The binder covers an exposed strand edge on its target, a UPF0033 domain-containing protein from Eubacteriales, together with the end of an adjoining helix and one face of the sheet. It is an 89-residue minibinder whose second strand pairs with that edge while its third helix lies across the sheet.

Target sequence: MNRLDCFGDICPIPLLKMQNEIKHLNKGESFQMVVDHSCVIESIKENLKKSTLIYEIDEVLNGVWEITITKV

Starting binder sequence: SEEALQRRLRELLRRLVAEKGKSKEEVREELREFLEEMFEEMKEEGESVVTVEVDLPTGTLFIVMDEFDEEKISAAAAVAAQEVIAAQQ

The structures and binding changes described here are a computer model's predictions, not experimental observations. Each design is made from and compared with the baseline, the best binder up to that point.

Q: Binder Gly59, on the pairing strand, hydrogen-bonds through its backbone to target Glu56. What does G59N do?

A: The design ranks far worse, and the model cannot place it reliably on the target. This position may need a backbone shape that glycine adopts most easily.

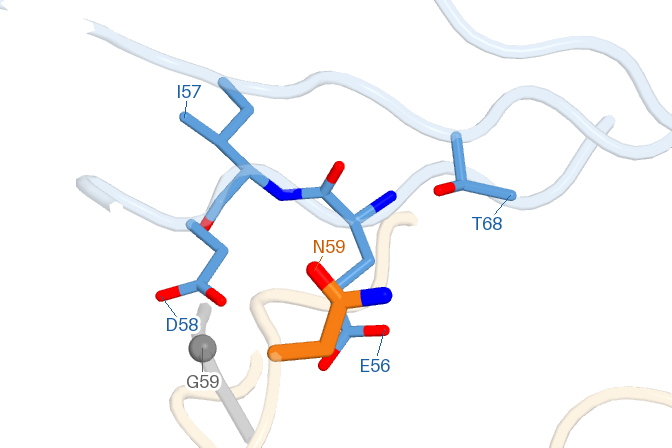
G59N near target Glu56, Ile57 and Asp58, with the old side chain in gray, the new one in orange and target residues in blue. Each close-up shows one of several predicted models, with close polar atoms joined by dashes; the text follows the consensus of the predictions, so the two can differ.

Q: Binder Met65, at the end of that strand, rests against target Thr52. How does M65L fare?

A: It is predicted to weaken binding greatly, and no dependable complex emerges. Leucine is also hydrophobic, but its branched shape may not fit where flexible methionine does.

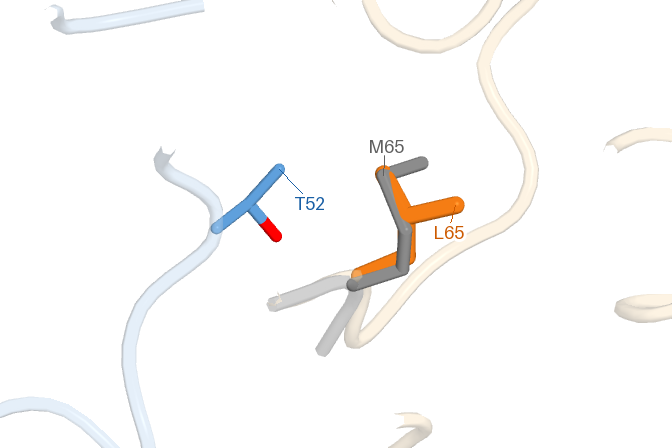
M65L beside target Thr52.

Q: Binder Phe62 lies against target Lys45, Tyr55 and Ile57, and binder Val64 against target Lys49 and Tyr55. On the binder's helix, Ala76 grazes target Ile54 and Val72. What follows from F62V, V64R and A76L together?

A: The design ranks far worse, with its placement uncertain. Losing the aromatic ring or bringing positive charge near target Lys49 could hurt, but the three effects cannot be separated.

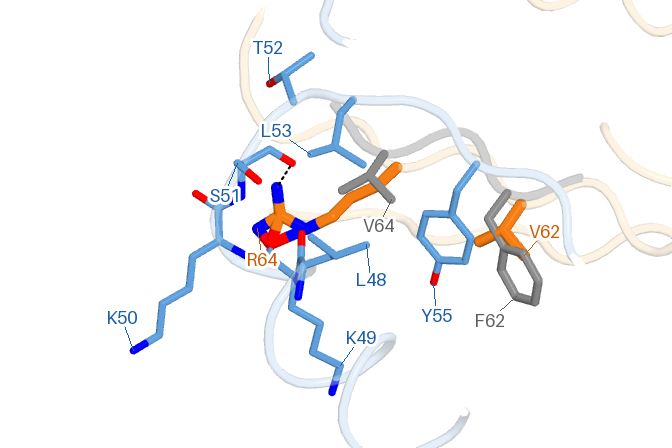
V64R and F62V with target residues including Lys49, Leu53 and Tyr55.

Q: Binder Leu61 reaches from the strand to target Ile54. What about its isomer, through L61I?

A: Predicted binding is much weaker, and the binder has no clear position. Branching next to the backbone may spoil a close fit, even at the same size.

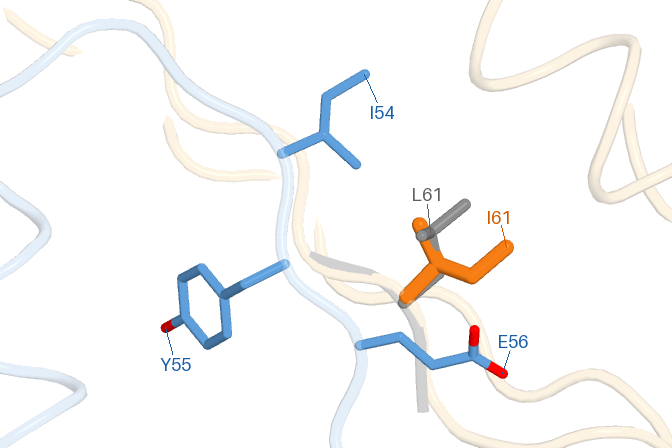
L61I near target Ile54, Tyr55 and Glu56.

Q: Lys72, on the binder's helix, touches target Val72 and hydrogen-bonds to its backbone. How does K72L compare?

A: It ranks far worse and gives no trustworthy complex. Leucine's side chain cannot donate a hydrogen bond, which may matter here at the end of the target chain.

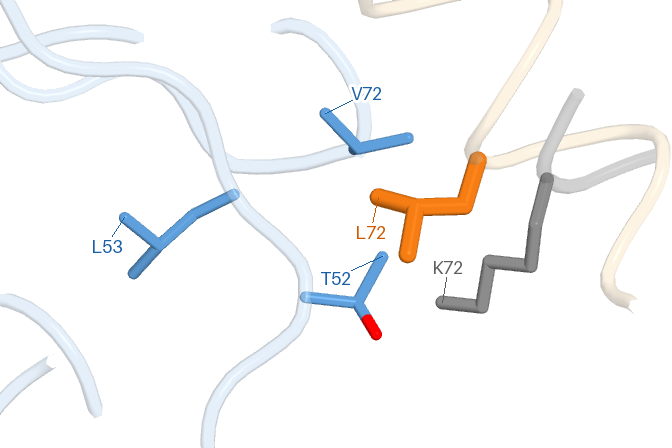
K72L near target Thr52, Leu53 and Val72.

Q: Binder Leu61 contacts target Ile54, binder Phe62 covers the patch around target Tyr55, and binder Lys72 meets target Val72. What happens with L61R, F62M and K72S?

A: The combination is predicted to weaken binding sharply, leaving the arrangement unresolved. Charge against a hydrophobic residue is one plausible cost, though any of these edits could contribute.

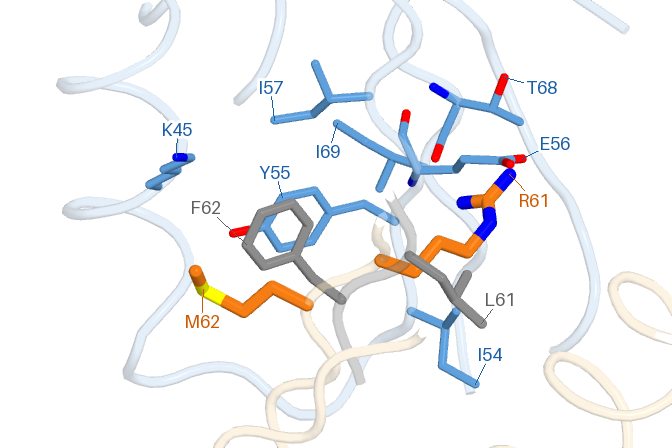
F62M and L61R with target residues including Lys45, Ile54, Tyr55 and Ile57.

Q: In the loop after the binder's strand, Asp66 touches target Lys50, Ser51 and Thr52, and both it and binder Glu67 make backbone hydrogen bonds to Thr52. Binder Gly59 bonds to target Glu56. How do G59S, D66N and E67G perform together?

A: The design ranks worse, without a reliable placement. Losing glycine at 59 or loosening the loop at 67 might be responsible, but neither edit is isolated.

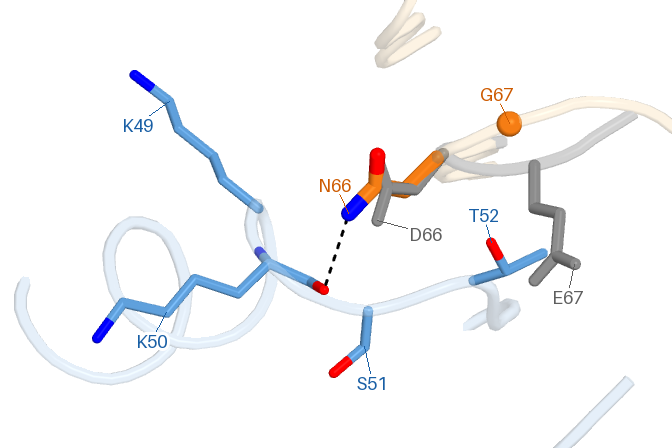
D66N and E67G beside target Lys49, Lys50, Ser51 and Thr52.

Q: Val79, on the binder's helix, sits against target Ile54 and Thr70. What is the effect of V79R?

A: It ranks far worse, and the model finds no convincing fit. A long, charged side chain probably suits this compact space between helix and sheet poorly.

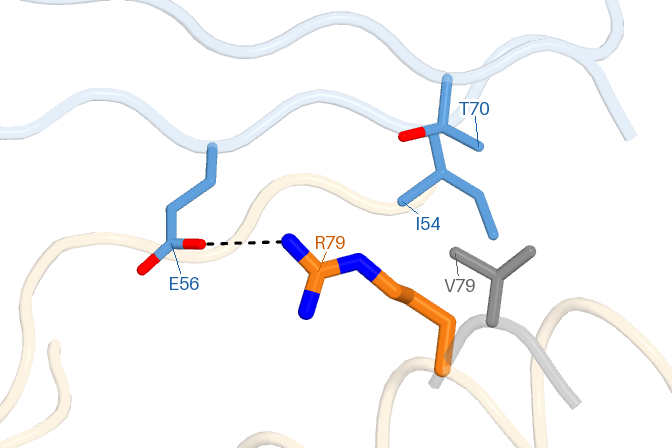
V79R near target Ile54, Glu56 and Thr70.

Q: Binder Leu61 presses on target Ile54, which binder Ala76 and Ala80 only brush. What comes of L61R, A76V and A80E?

A: Binding is predicted to weaken greatly, and the new contacts cannot be trusted. Two charged groups around hydrophobic Ile54 could be costly to bury, although no single edit can be blamed.

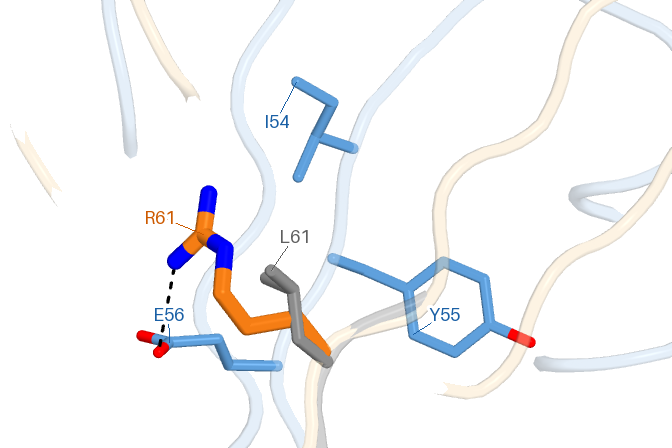
L61R beside target Ile54, Tyr55 and Glu56.

Q: Binder Asp66 lies along target Lys50, Ser51 and Thr52. What does D66N do alone?

A: It ranks better, so D66N enters the baseline. Asn66 keeps the contact with target Ser51 and the backbone bond to Thr52, and adds a hydrogen bond to the backbone of target Lys49. The likely reason is that an amide can donate a hydrogen to a carbonyl, which charged aspartate cannot. The earlier loss with G59S and E67G therefore probably involves those companions.

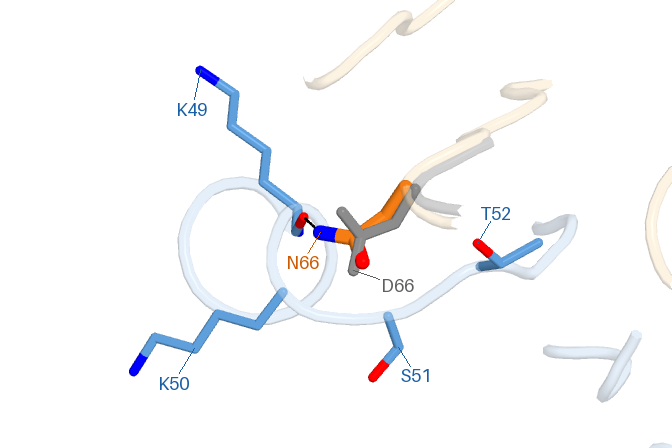
D66N with target Lys49, Lys50, Ser51 and Thr52.

Q: Binder Ala76 makes only glancing contact with target Ile54 and Val72. How does A76G fare?

A: The design ranks far worse. Gly76 skims the same residues, so the contacts do not explain the drop. Glycine may destabilize the helix.

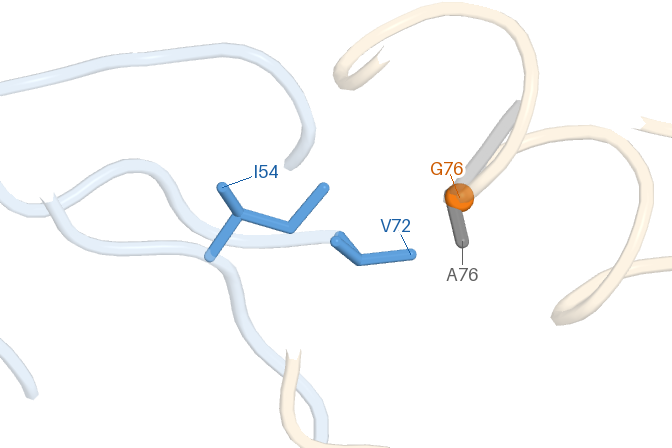
A76G near target Ile54 and Val72.

Q: Binder Phe62 contacts target Lys45, Tyr55 and Ile57, binder Asn66 bonds to target Lys49, and binder Glu83 sits near the similarly charged target Glu56. What results from F62Y, N66D and E83R?

A: Predicted binding weakens greatly, with no well-defined complex. Undoing D66N probably contributes, and any relief of charge repulsion at 83 is not enough to rescue the set.

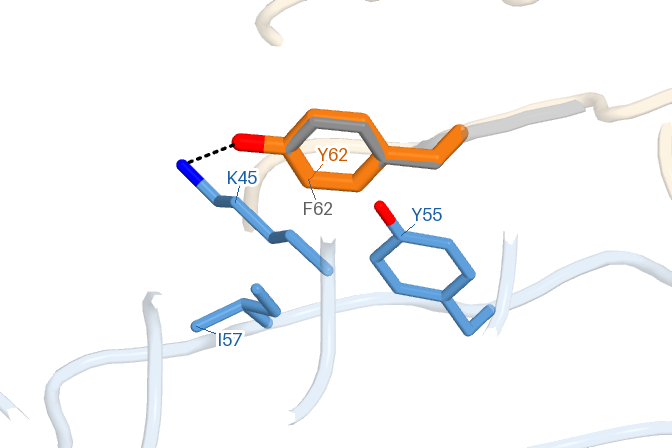
F62Y beside target Lys45, Tyr55 and Ile57.

Q: Ala75, on the binder's helix, touches target Val72. What does the bulkier A75I do?

A: It is predicted to strengthen binding and joins D66N in the baseline. Ile75 reaches target Lys27 as well as Val72. Elsewhere, binder Lys72 gains contact with target Thr52 but loses its hydrogen bond to Val72, and binder Val64 loses contact with target Tyr55. Fuller packing under the helix seems to outweigh those losses.

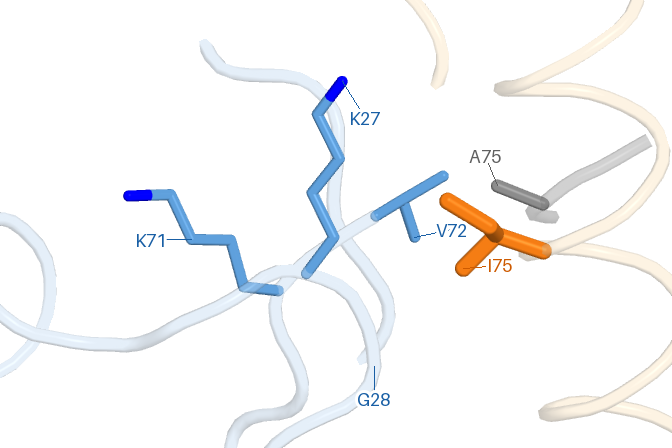
A75I near target Lys27, Gly28, Lys71 and Val72.

Q: Binder Gly59 bonds to target Glu56, binder Phe62 covers the patch around target Tyr55, and binder Asn66 now bonds to the backbones of target Lys49 and Ser51. How do G59L, F62D and N66Y compare with the baseline?

A: They rank far worse, and the binder's position is uncertain. Losing the glycine, the aromatic packing at 62 or the amide could each play a part.

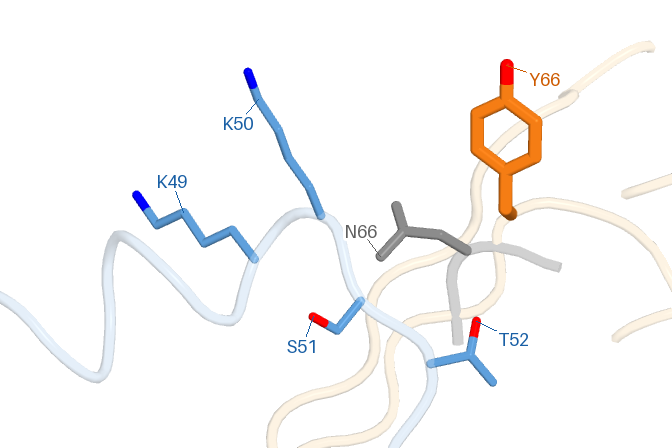
N66Y near target Lys49, Lys50, Ser51 and Thr52.

Q: Besides making those hydrogen bonds, binder Asn66 nestles against target Lys50 and Ser51. What happens with N66H?

A: It is predicted to weaken binding greatly. His66 keeps the packing and the bond to target Lys49 but lacks the bond to Ser51, and binder Glu67 loses its backbone bond to target Thr52. The larger ring may push the loop out of alignment.

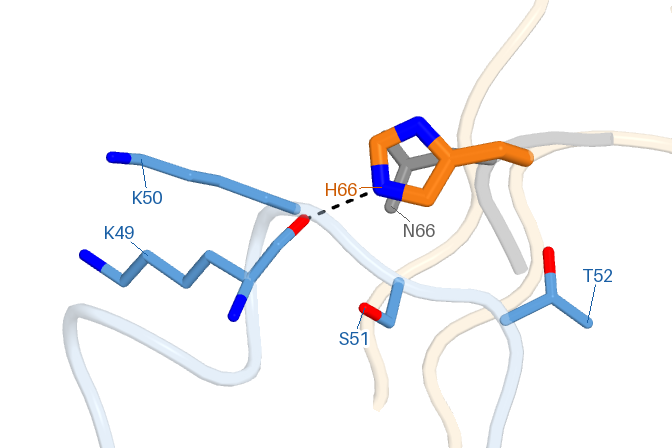
N66H with target Lys49, Lys50, Ser51 and Thr52.

Q: Binder Phe62 rests on target Lys45, Tyr55 and Ile57, binder Glu67 bonds through its backbone to target Thr52, and binder Ala80 scarcely reaches target Ile54. What follows from F62Y, E67P and A80I?

A: The design ranks better, and all three edits pass into the baseline. Tyr62 keeps the ring's contacts and adds a hydrogen bond to target Lys45. Pro67 retains the bond to Thr52, and Ile80 settles against Ile54. Binder Asn66 now bonds to target Ser51 backbone to backbone, binder Lys72 regains its bond to target Val72, and binder Glu71 loses a salt bridge with target Lys27. The hydroxyl, a stiffer loop and added hydrophobic contact may all help, but this design cannot divide the credit.

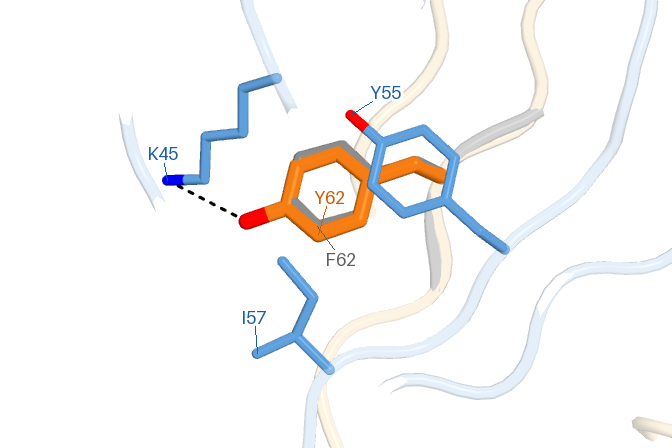
F62Y with target Lys45, Tyr55 and Ile57.

Q: Binder Gly59 still makes its backbone bond to target Glu56. What does G59W do?

A: It ranks far worse and yields no credible arrangement. Every replacement tried here, alone or with other edits, ranks below its baseline, suggesting little tolerance for a side chain.

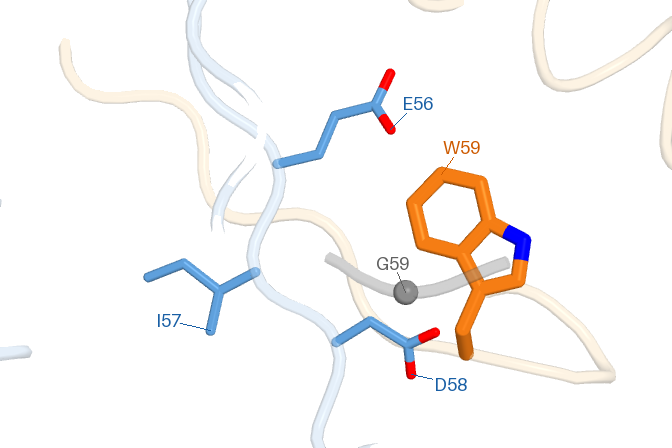
G59W near target Glu56, Ile57 and Asp58.

Q: Binder Tyr62 bonds to target Lys45 and covers Tyr55 and Ile57, binder Lys72 meets target Thr52 and Val72, and binder Ile75 now touches target Gly28 and Val72. How do Y62R, K72T and I75M fare?

A: Much weaker binding is predicted, with no secure placement. Arginine may repel target Lys45, and threonine may be too short to reach Val72, but the effects are entangled.

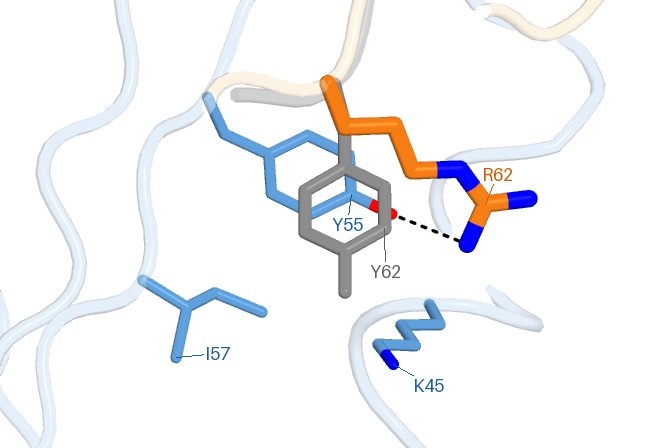
Y62R beside target Lys45, Tyr55 and Ile57.

Q: Binder Ile80 leans on target Ile54. What happens when I80A restores alanine?

A: The design ranks far worse and cannot be positioned reliably, so Ile80 stays. This single edit shows that isoleucine matters in this baseline, probably because it covers more of Ile54.

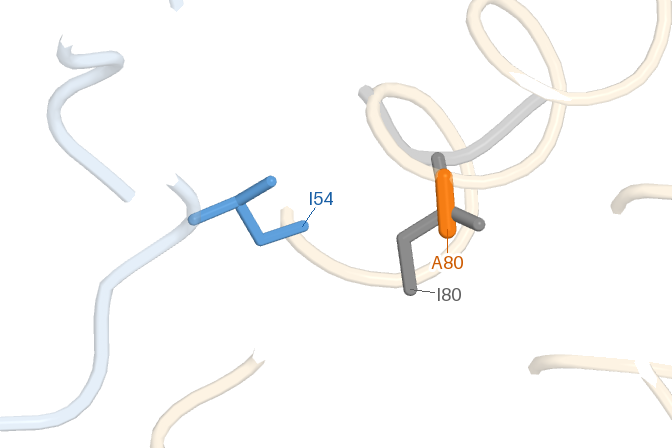
I80A beside target Ile54.

The best design overall carries F62Y, D66N, E67P, A75I and A80I. It ranks far better than the start, and its interface is predicted with confidence.

Final binder sequence: SEEALQRRLRELLRRLVAEKGKSKEEVREELREFLEEMFEEMKEEGESVVTVEVDLPTGTLYIVMNPFDEEKISIAAAVIAQEVIAAQQ

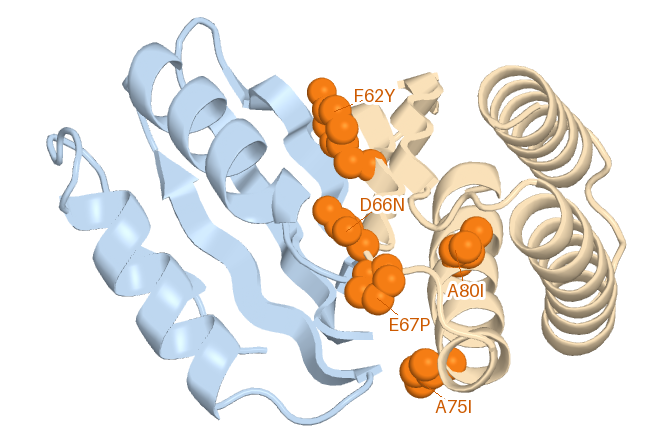
The whole final complex, with the target in pale blue, the binder in pale orange and side chains that differ from the start as orange spheres.

The predictions favor a binder strand whose residues 60, 62 and 64 pair backbone to backbone with target Ile57, Tyr55 and Leu53. Along it they favor glycine at 59, leucine at 61, an aromatic ring at 62 and methionine at 65. The following loop does best with asparagine at 66, a compact donor to the target's backbone. Binder Tyr62 and Pro67 fit well, though neither edit is tested alone.

On the sheet face, the predictions favor surrounding target Ile54 with the binder's hydrophobic Leu61, Ile63, Val79 and Ile80, keeping alanine at 76, and meeting target Val72 with binder Lys72 and Ile75. They argue against new charges around target Ile54, glycine at 76, a ring at 66 and any side chain at 59. Even conservative swaps at 61 and 65 rank far worse, so shape appears to matter here as well as hydrophobicity.